# A minibinder against a bacterial SCP2 domain-containing protein

The target is an SCP2 domain-containing protein from bacteria.

Target sequence: MTPDVIDTLITELGKSFKKGVFSAQATFYFQMGSHGATATVDGESSAFERGKTVESPDCTCQTSEEMFRKIWFEGYRPGLLDFIGGKIKTNNPLMLQQFLQAFGK

Starting binder: SEEADRRAKRILKAIYEKVVKKHPNGEMRALLERLENSEEDNAWLYYQMYLDIKEVIRKALQQQ

All complexes described here are computer models, and the binding outcomes drawn from them are predicted rather than measured.

## The start of the binder's third helix

Trial 1 makes the substitutions Asp5Asn/Ala43Pro/Trp44Phe/Leu61Ala. The binder's Asp5 hydrogen-bonds to the backbone of target Leu80 and Leu81, Ala43 rests on target Gly79, and Leu61 has no lasting contact. Trp44 covers a largely nonpolar target patch formed by Pro78, Phe83, Pro93, Leu96, Gln97 and Leu100. Predicted affinity rises, and this variant becomes the running best.

Asn5 keeps the hydrogen bonds, Pro43 also reaches target Leu80, and Phe44 covers the patch except for Pro78. The gain comes despite the loss of a salt bridge from binder Glu40 to target Arg77. Proline suits a helix's first turn, and a phenyl ring may fit the patch more comfortably, but no single substitution can be credited.

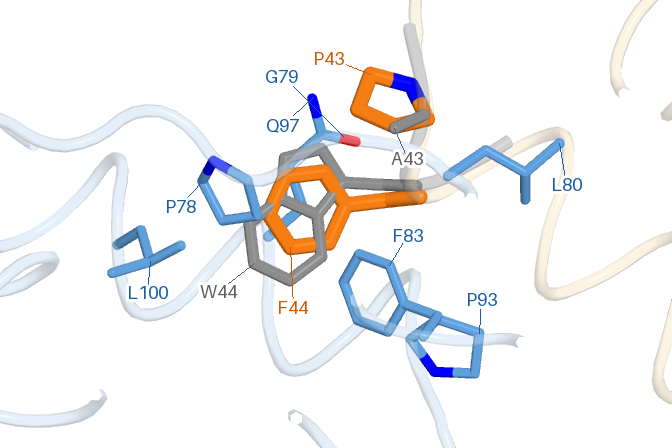
Trp44Phe and Ala43Pro, old side chains gray and new ones orange, with target residues including Gly79, Leu80, Phe83 and Pro93 in blue. Only one of the repeated predictions is pictured each time, with dashes for its possible hydrogen bonds; the text goes by what most predictions agree on, which may be fewer bonds.

Trial 2, Ala8Val/Pro43Gln/Phe44His, replaces the new proline and phenylalanine, along with an alanine that grazes target Leu80 and Leu81. Predicted affinity falls steeply. Val8 meets Leu80, but Gln43 only skims the target, and His44 loses target Phe83, Leu96 and Leu100. A smaller, more polar ring probably covers these hydrophobic side chains poorly.

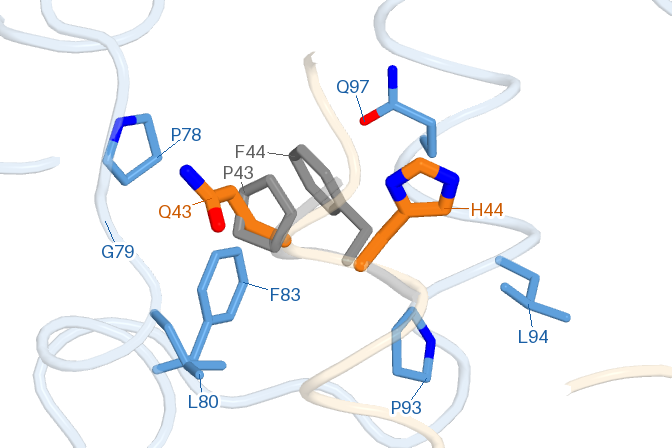
Phe44His and Pro43Gln beside target Gly79, Phe83, Pro93 and Gln97.

In trial 3, Ala4Met/Leu12Ala/Phe44Ile, the outgoing Ala4 brushes target Leu81, Leu12 leans on target Leu80, and Phe44 spans the patch. The result is a large fall in predicted affinity. Ala12 no longer holds Leu80, and Ile44 misses target Leu96 and Leu100. Hydrophobicity without the ring's reach may be insufficient, although the truncation at position 12 could also contribute.

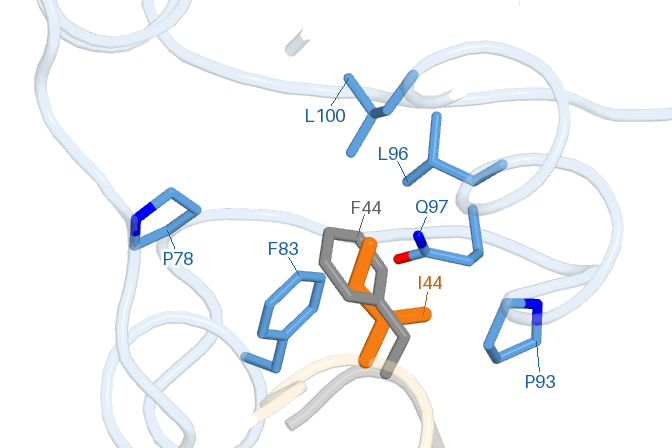
Phe44Ile with target Phe83, Pro93, Leu96 and Leu100.

## Around target Leu80 and Pro93

Trial 4 introduces Leu45Tyr/Tyr46Phe/Tyr47Val. Leu45 lightly touches target Leu94, Tyr46 lies against target Leu80, and Tyr47 contacts target Phe83, Ile84, Thr90 and Pro93. Predicted affinity falls far below that of the running best. Val47 picks up Leu80 but gives up Ile84 and Thr90, Phe46 scarcely meets Leu80, and binder Asn5 loses its hydrogen bonds to the target backbone. Changes this widespread suggest that the binder sits differently.

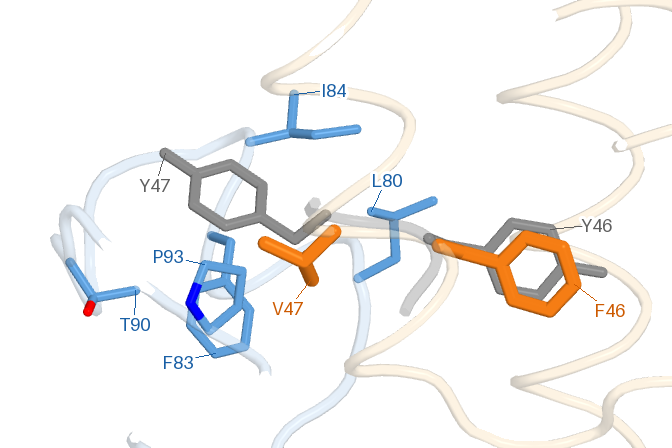
Tyr47Val and Tyr46Phe near target Leu80, Ile84, Thr90 and Pro93.

Trial 5 is Asn5Trp/Pro43Trp/Tyr46Val/Gln48Phe. The first three original residues gather around target Leu80, while Gln48 lies over target Pro93 and Leu94. Predicted affinity falls sharply, and the model cannot place the binder reliably. Crowding by the new rings and removal of the Asn5 amide are plausible causes.

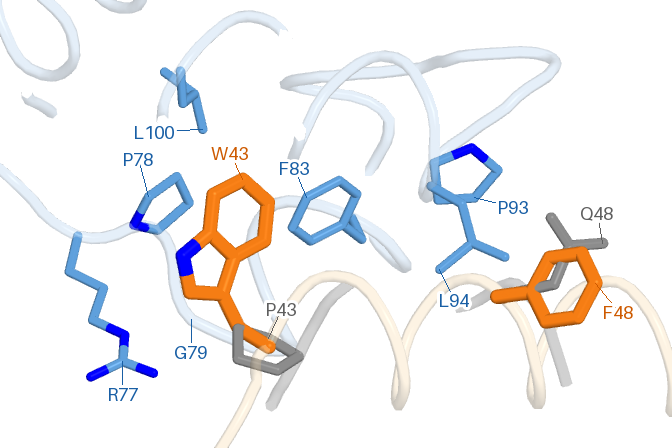
Pro43Trp and Gln48Phe with target Pro78, Gly79, Pro93 and Leu94.

## The surface from target Pro93 to Leu100

Trial 6, Ala14Arg/Asn42Asp/Gln63Asn, alters a loop asparagine that hydrogen-bonds to target Gln97, plus two residues without stable target contacts. Predicted affinity falls. Asp42 retains the bond, and binder Lys9 and Leu45 even gain packing, so the contacts leave the decline unexplained.

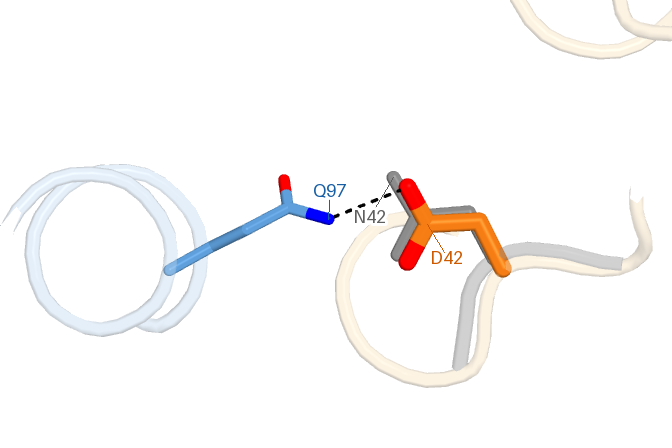
Asn42Asp beside target Gln97.

With Asn5Asp/Phe44Trp/Glu55Ser, trial 7 restores the starting residues at the backbone-bonding site and on the patch, and replaces a glutamate with no steady partner on the target. There is a large fall in predicted affinity. Asp5 keeps the hydrogen bonds and Trp44 regains target Pro78, but binder Tyr47 loses target Ile84. The bulkier indole may disturb neighbouring packing, though its effect is not isolated.

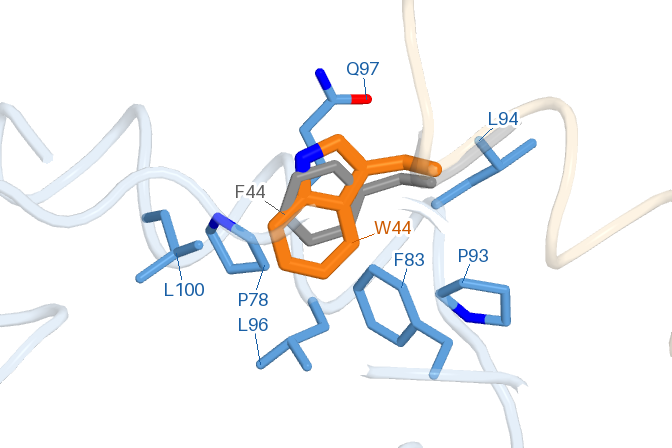
Phe44Trp among target Pro78, Phe83, Pro93, Leu96 and Leu100.

Trial 8 makes Gln48Ala/Lys59Glu/Gln62Glu, where only Gln48 consistently touches the target, at Pro93 and Leu94. Predicted affinity falls. Ala48 keeps Leu94 and loses Pro93, but that need not be the cause: the other two substitutions make the binder more negative, which could matter without direct contact.

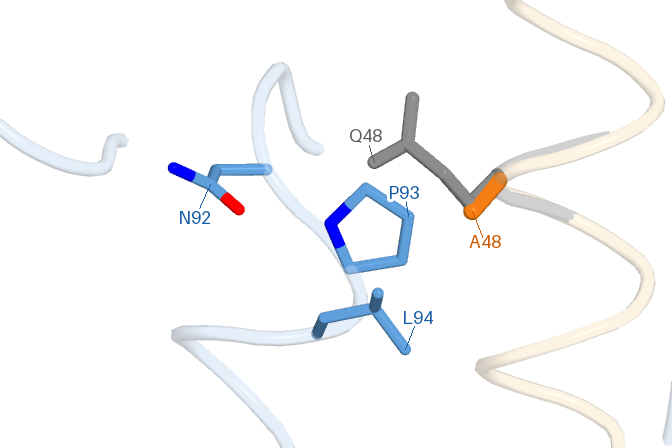
Gln48Ala beside target Asn92, Pro93 and Leu94.

Trial 9, Ala4Glu/Leu31Asp/Pro43Ser/Phe44Trp, changes the proline on target Gly79 and Leu80 and the ring on the patch. Ala4 and Leu31 only graze target Leu81 and Leu94, respectively. Predicted affinity falls a long way. Yet Ser43 hydrogen-bonds to the backbone of target Pro78 and Leu80, and Trp44 covers the whole patch. The contacts offer little explanation, although aspartate in place of Leu31 might destabilize the binder's own fold.

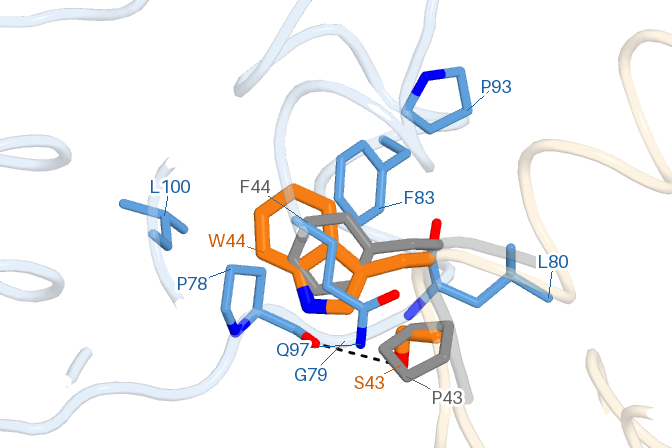
Phe44Trp and Pro43Ser with target Pro78, Gly79, Leu80 and Phe83.

In trial 10, Pro43Phe/Phe44Tyr/Tyr50Ala, the same proline and ring change together with the tyrosine resting on target Ile84. Predicted affinity falls greatly. Phe43 makes broad contact, but Tyr44 loses target Phe83. Neither Ala50 nor binder Tyr47 holds Ile84, and Tyr47 now bonds to the backbone of target Ile88 and Thr90. Uncovering hydrophobic surface may cost more than the new contacts return.

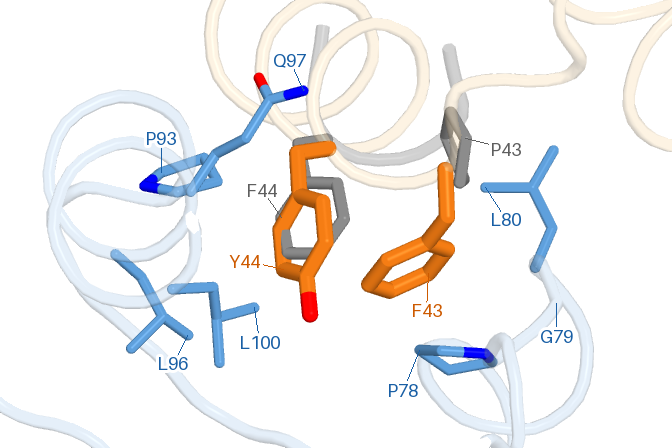
Phe44Tyr and Pro43Phe near target Pro78, Leu80, Pro93 and Leu100.

## The aromatic centre and its rim

Trial 11 introduces Arg34Gln/Phe44His/Leu45Arg/Tyr50Glu. Arg34 and Leu45 both brush target Leu94, while Phe44 covers the patch and Tyr50 covers target Ile84. Predicted affinity falls steeply, with no dependable binding arrangement. Polar and charged groups are probably costly to bury against this nonpolar surface.

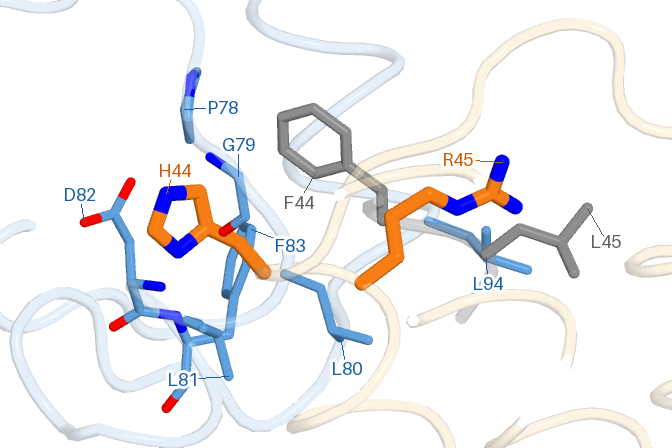
Phe44His and Leu45Arg, overlaid on the running best's pose, with target Leu80, Phe83 and Leu94.

Trial 12, Leu31Val/Pro43Thr/Phe44Asn/Leu51Ser, replaces a leucine near target Leu94, the proline on target Gly79 and Leu80, and two residues that touch target Pro93. The fall in predicted affinity is large, and the binder's position becomes uncertain. Small polar side chains likely offer too little hydrophobic surface to seat the third helix.

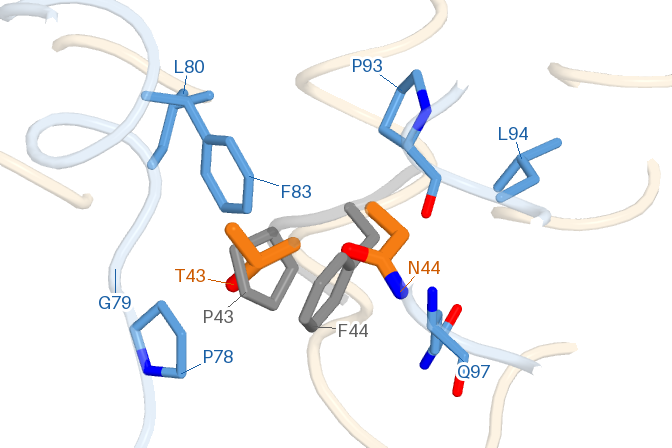
Phe44Asn and Pro43Thr, placed in the running best's pose, beside target Gly79, Phe83 and Pro93.

Trial 13 makes Asn5Phe/Asn42Gln/Phe44His/Tyr47Gln. The asparagines supply hydrogen bonds to the target, and both aromatic residues contact its Phe83 and Pro93. Predicted affinity falls heavily, and no trustworthy complex emerges. Losing the backbone-bonding amide and both central rings together could account for this.

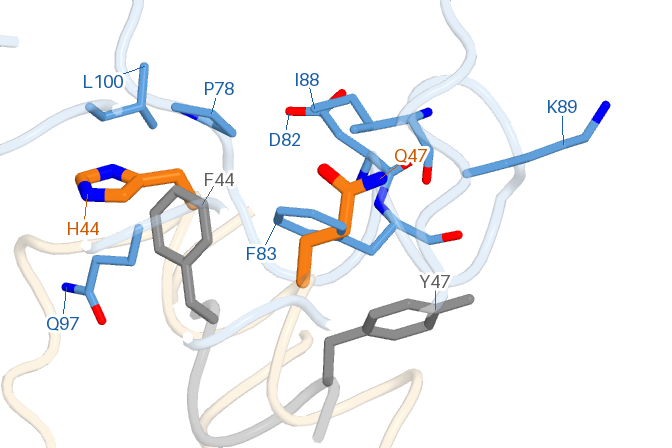
Phe44His and Tyr47Gln, superimposed on the running best's pose, with target Phe83, Ile88, Gln97 and Leu100.

Trial 14 is Lys9Arg/Asn42Leu/Tyr46Phe/Tyr50Phe. Lys9 grazes target Leu80, Asn42 bonds to target Gln97, and the tyrosines rest on target Leu80 and Ile84. Predicted affinity again falls sharply, leaving the new contacts uncertain. Leucine's side chain cannot form the bond to Gln97, and the missing tyrosine hydroxyls may matter too.

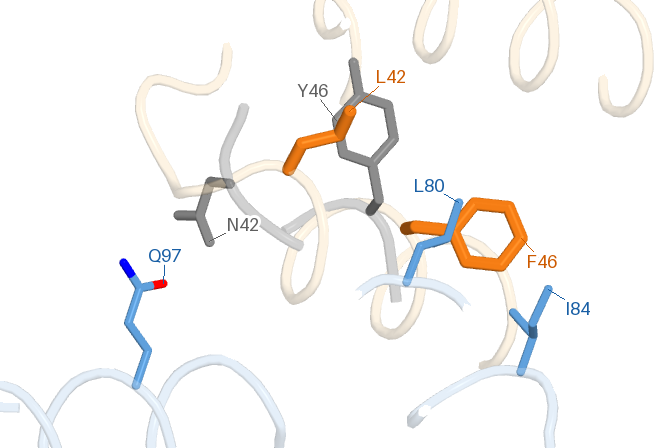
Tyr46Phe and Asn42Leu with target Leu80, Ile84 and Gln97.

## The binder's first helix and the periphery

Trial 15 introduces Asn5Asp/Asn25Ser/Gln48Ser. Asn5 bonds to the backbone of target Leu80 and Leu81, Asn25 has no lasting contact, and Gln48 touches target Pro93 and Leu94. Predicted affinity is essentially unchanged, and the running best stays. Asp5 preserves the bonds, suggesting that either residue can serve as an acceptor where this target helix begins. Ser48 loses Pro93 just as Ala48 does in trial 8, so that contact appears dispensable.

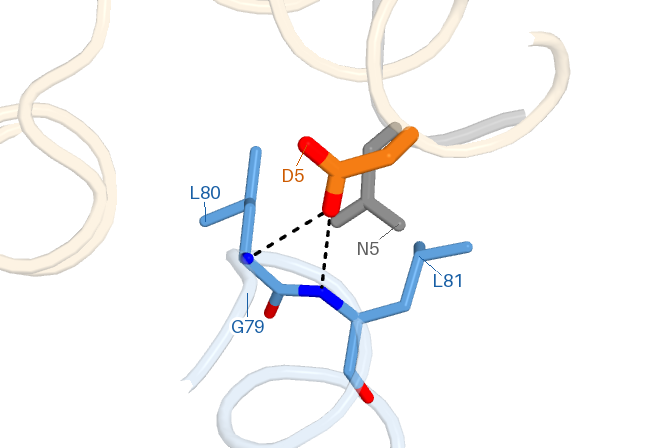
Asn5Asp beside target Gly79, Leu80 and Leu81.

Trial 16, Ala8Ser/Asn42Tyr/Phe44Leu/Tyr50Arg, changes an alanine close to target Leu80 and Leu81, along with the binder's partners for Gln97, the patch and Ile84. Predicted affinity falls by a wide margin, and the model finds no convincing placement. Leucine, like isoleucine, may lack the ring's breadth, though any of the other substitutions could contribute.

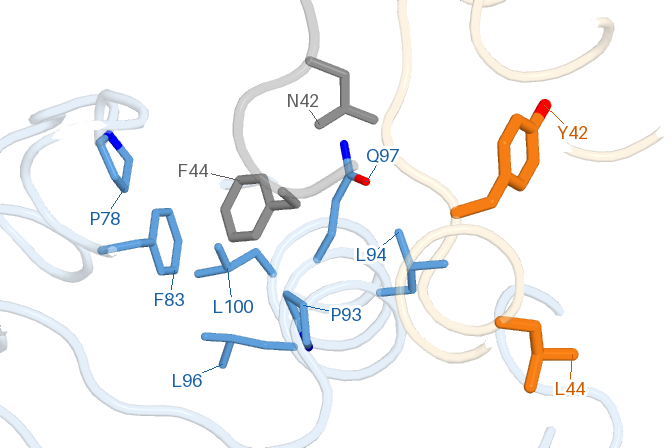
Phe44Leu and Asn42Tyr, set onto the running best's pose, with target Phe83, Pro93, Gln97 and Leu100.

Trial 17 makes Lys9Ala/His23Tyr/Asp52Leu. Lys9 skims target Leu80, and the other two residues have no steady target contact. Predicted affinity rises, making this the running best. Ala9 still only skims Leu80, and Tyr23 and Leu52 stay off the interface, but binder Asn5 and Leu45 now settle against target Gly79 and Leu94, respectively. The benefit may be indirect, since alanine and leucine both favor helices.

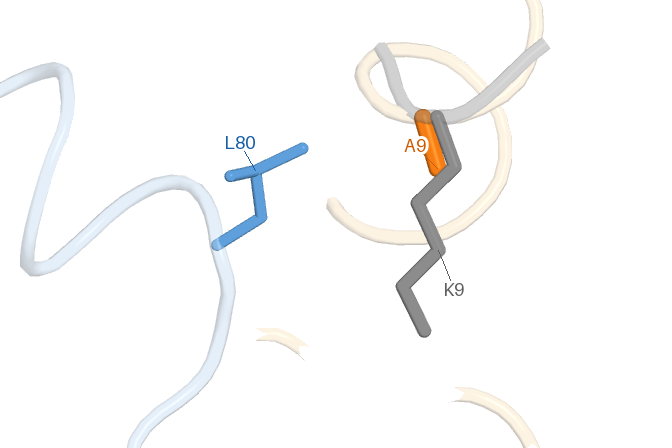
Lys9Ala beside target Leu80.

## The interface as a whole

The best design overall combines trials 1 and 17, Asp5Asn/Lys9Ala/His23Tyr/Ala43Pro/Trp44Phe/Asp52Leu/Leu61Ala. Its interface is modelled with confidence, and its predicted affinity is far above that of the starting binder.

Final binder: SEEANRRAARILKAIYEKVVKKYPNGEMRALLERLENSEEDNPFLYYQMYLLIKEVIRKAAQQQ

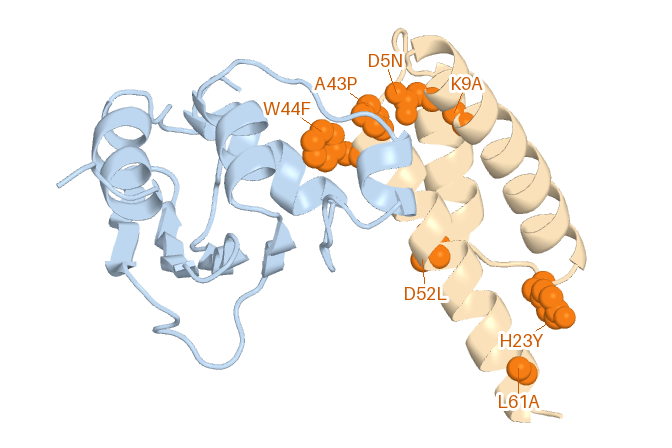
The final complex, with the target pale blue, the binder pale orange and side chains that differ from the start as orange spheres.

The predictions favor a binder whose third helix lays hydrophobic rings across this target. Phe44 covers the patch around target Phe83, Pro93, Leu96 and Leu100, while Tyr47 spans target Phe83, Ile84, Thr90 and Pro93. Around them, compact Pro43, Leu12 and Tyr46 enclose target Leu80, Tyr50 covers target Ile84, and Leu45 and Leu51 meet target Leu94 and Pro93. The favored polar contacts come from asparagine or aspartate at position 5, facing the backbone of target Leu80 and Leu81, and from asparagine at position 42, facing target Gln97. Position 48 appears more tolerant.

The predictions discourage polar or charged replacements on the hydrophobic face and the shortening of side chains that cover it. Every variant that replaces Phe44 or Pro43 has much lower predicted affinity, although always in the company of other substitutions. Added bulk or extra hydrogen bonds do not guarantee a predicted gain, whereas substitutions outside the interface can accompany one when the central contacts remain intact.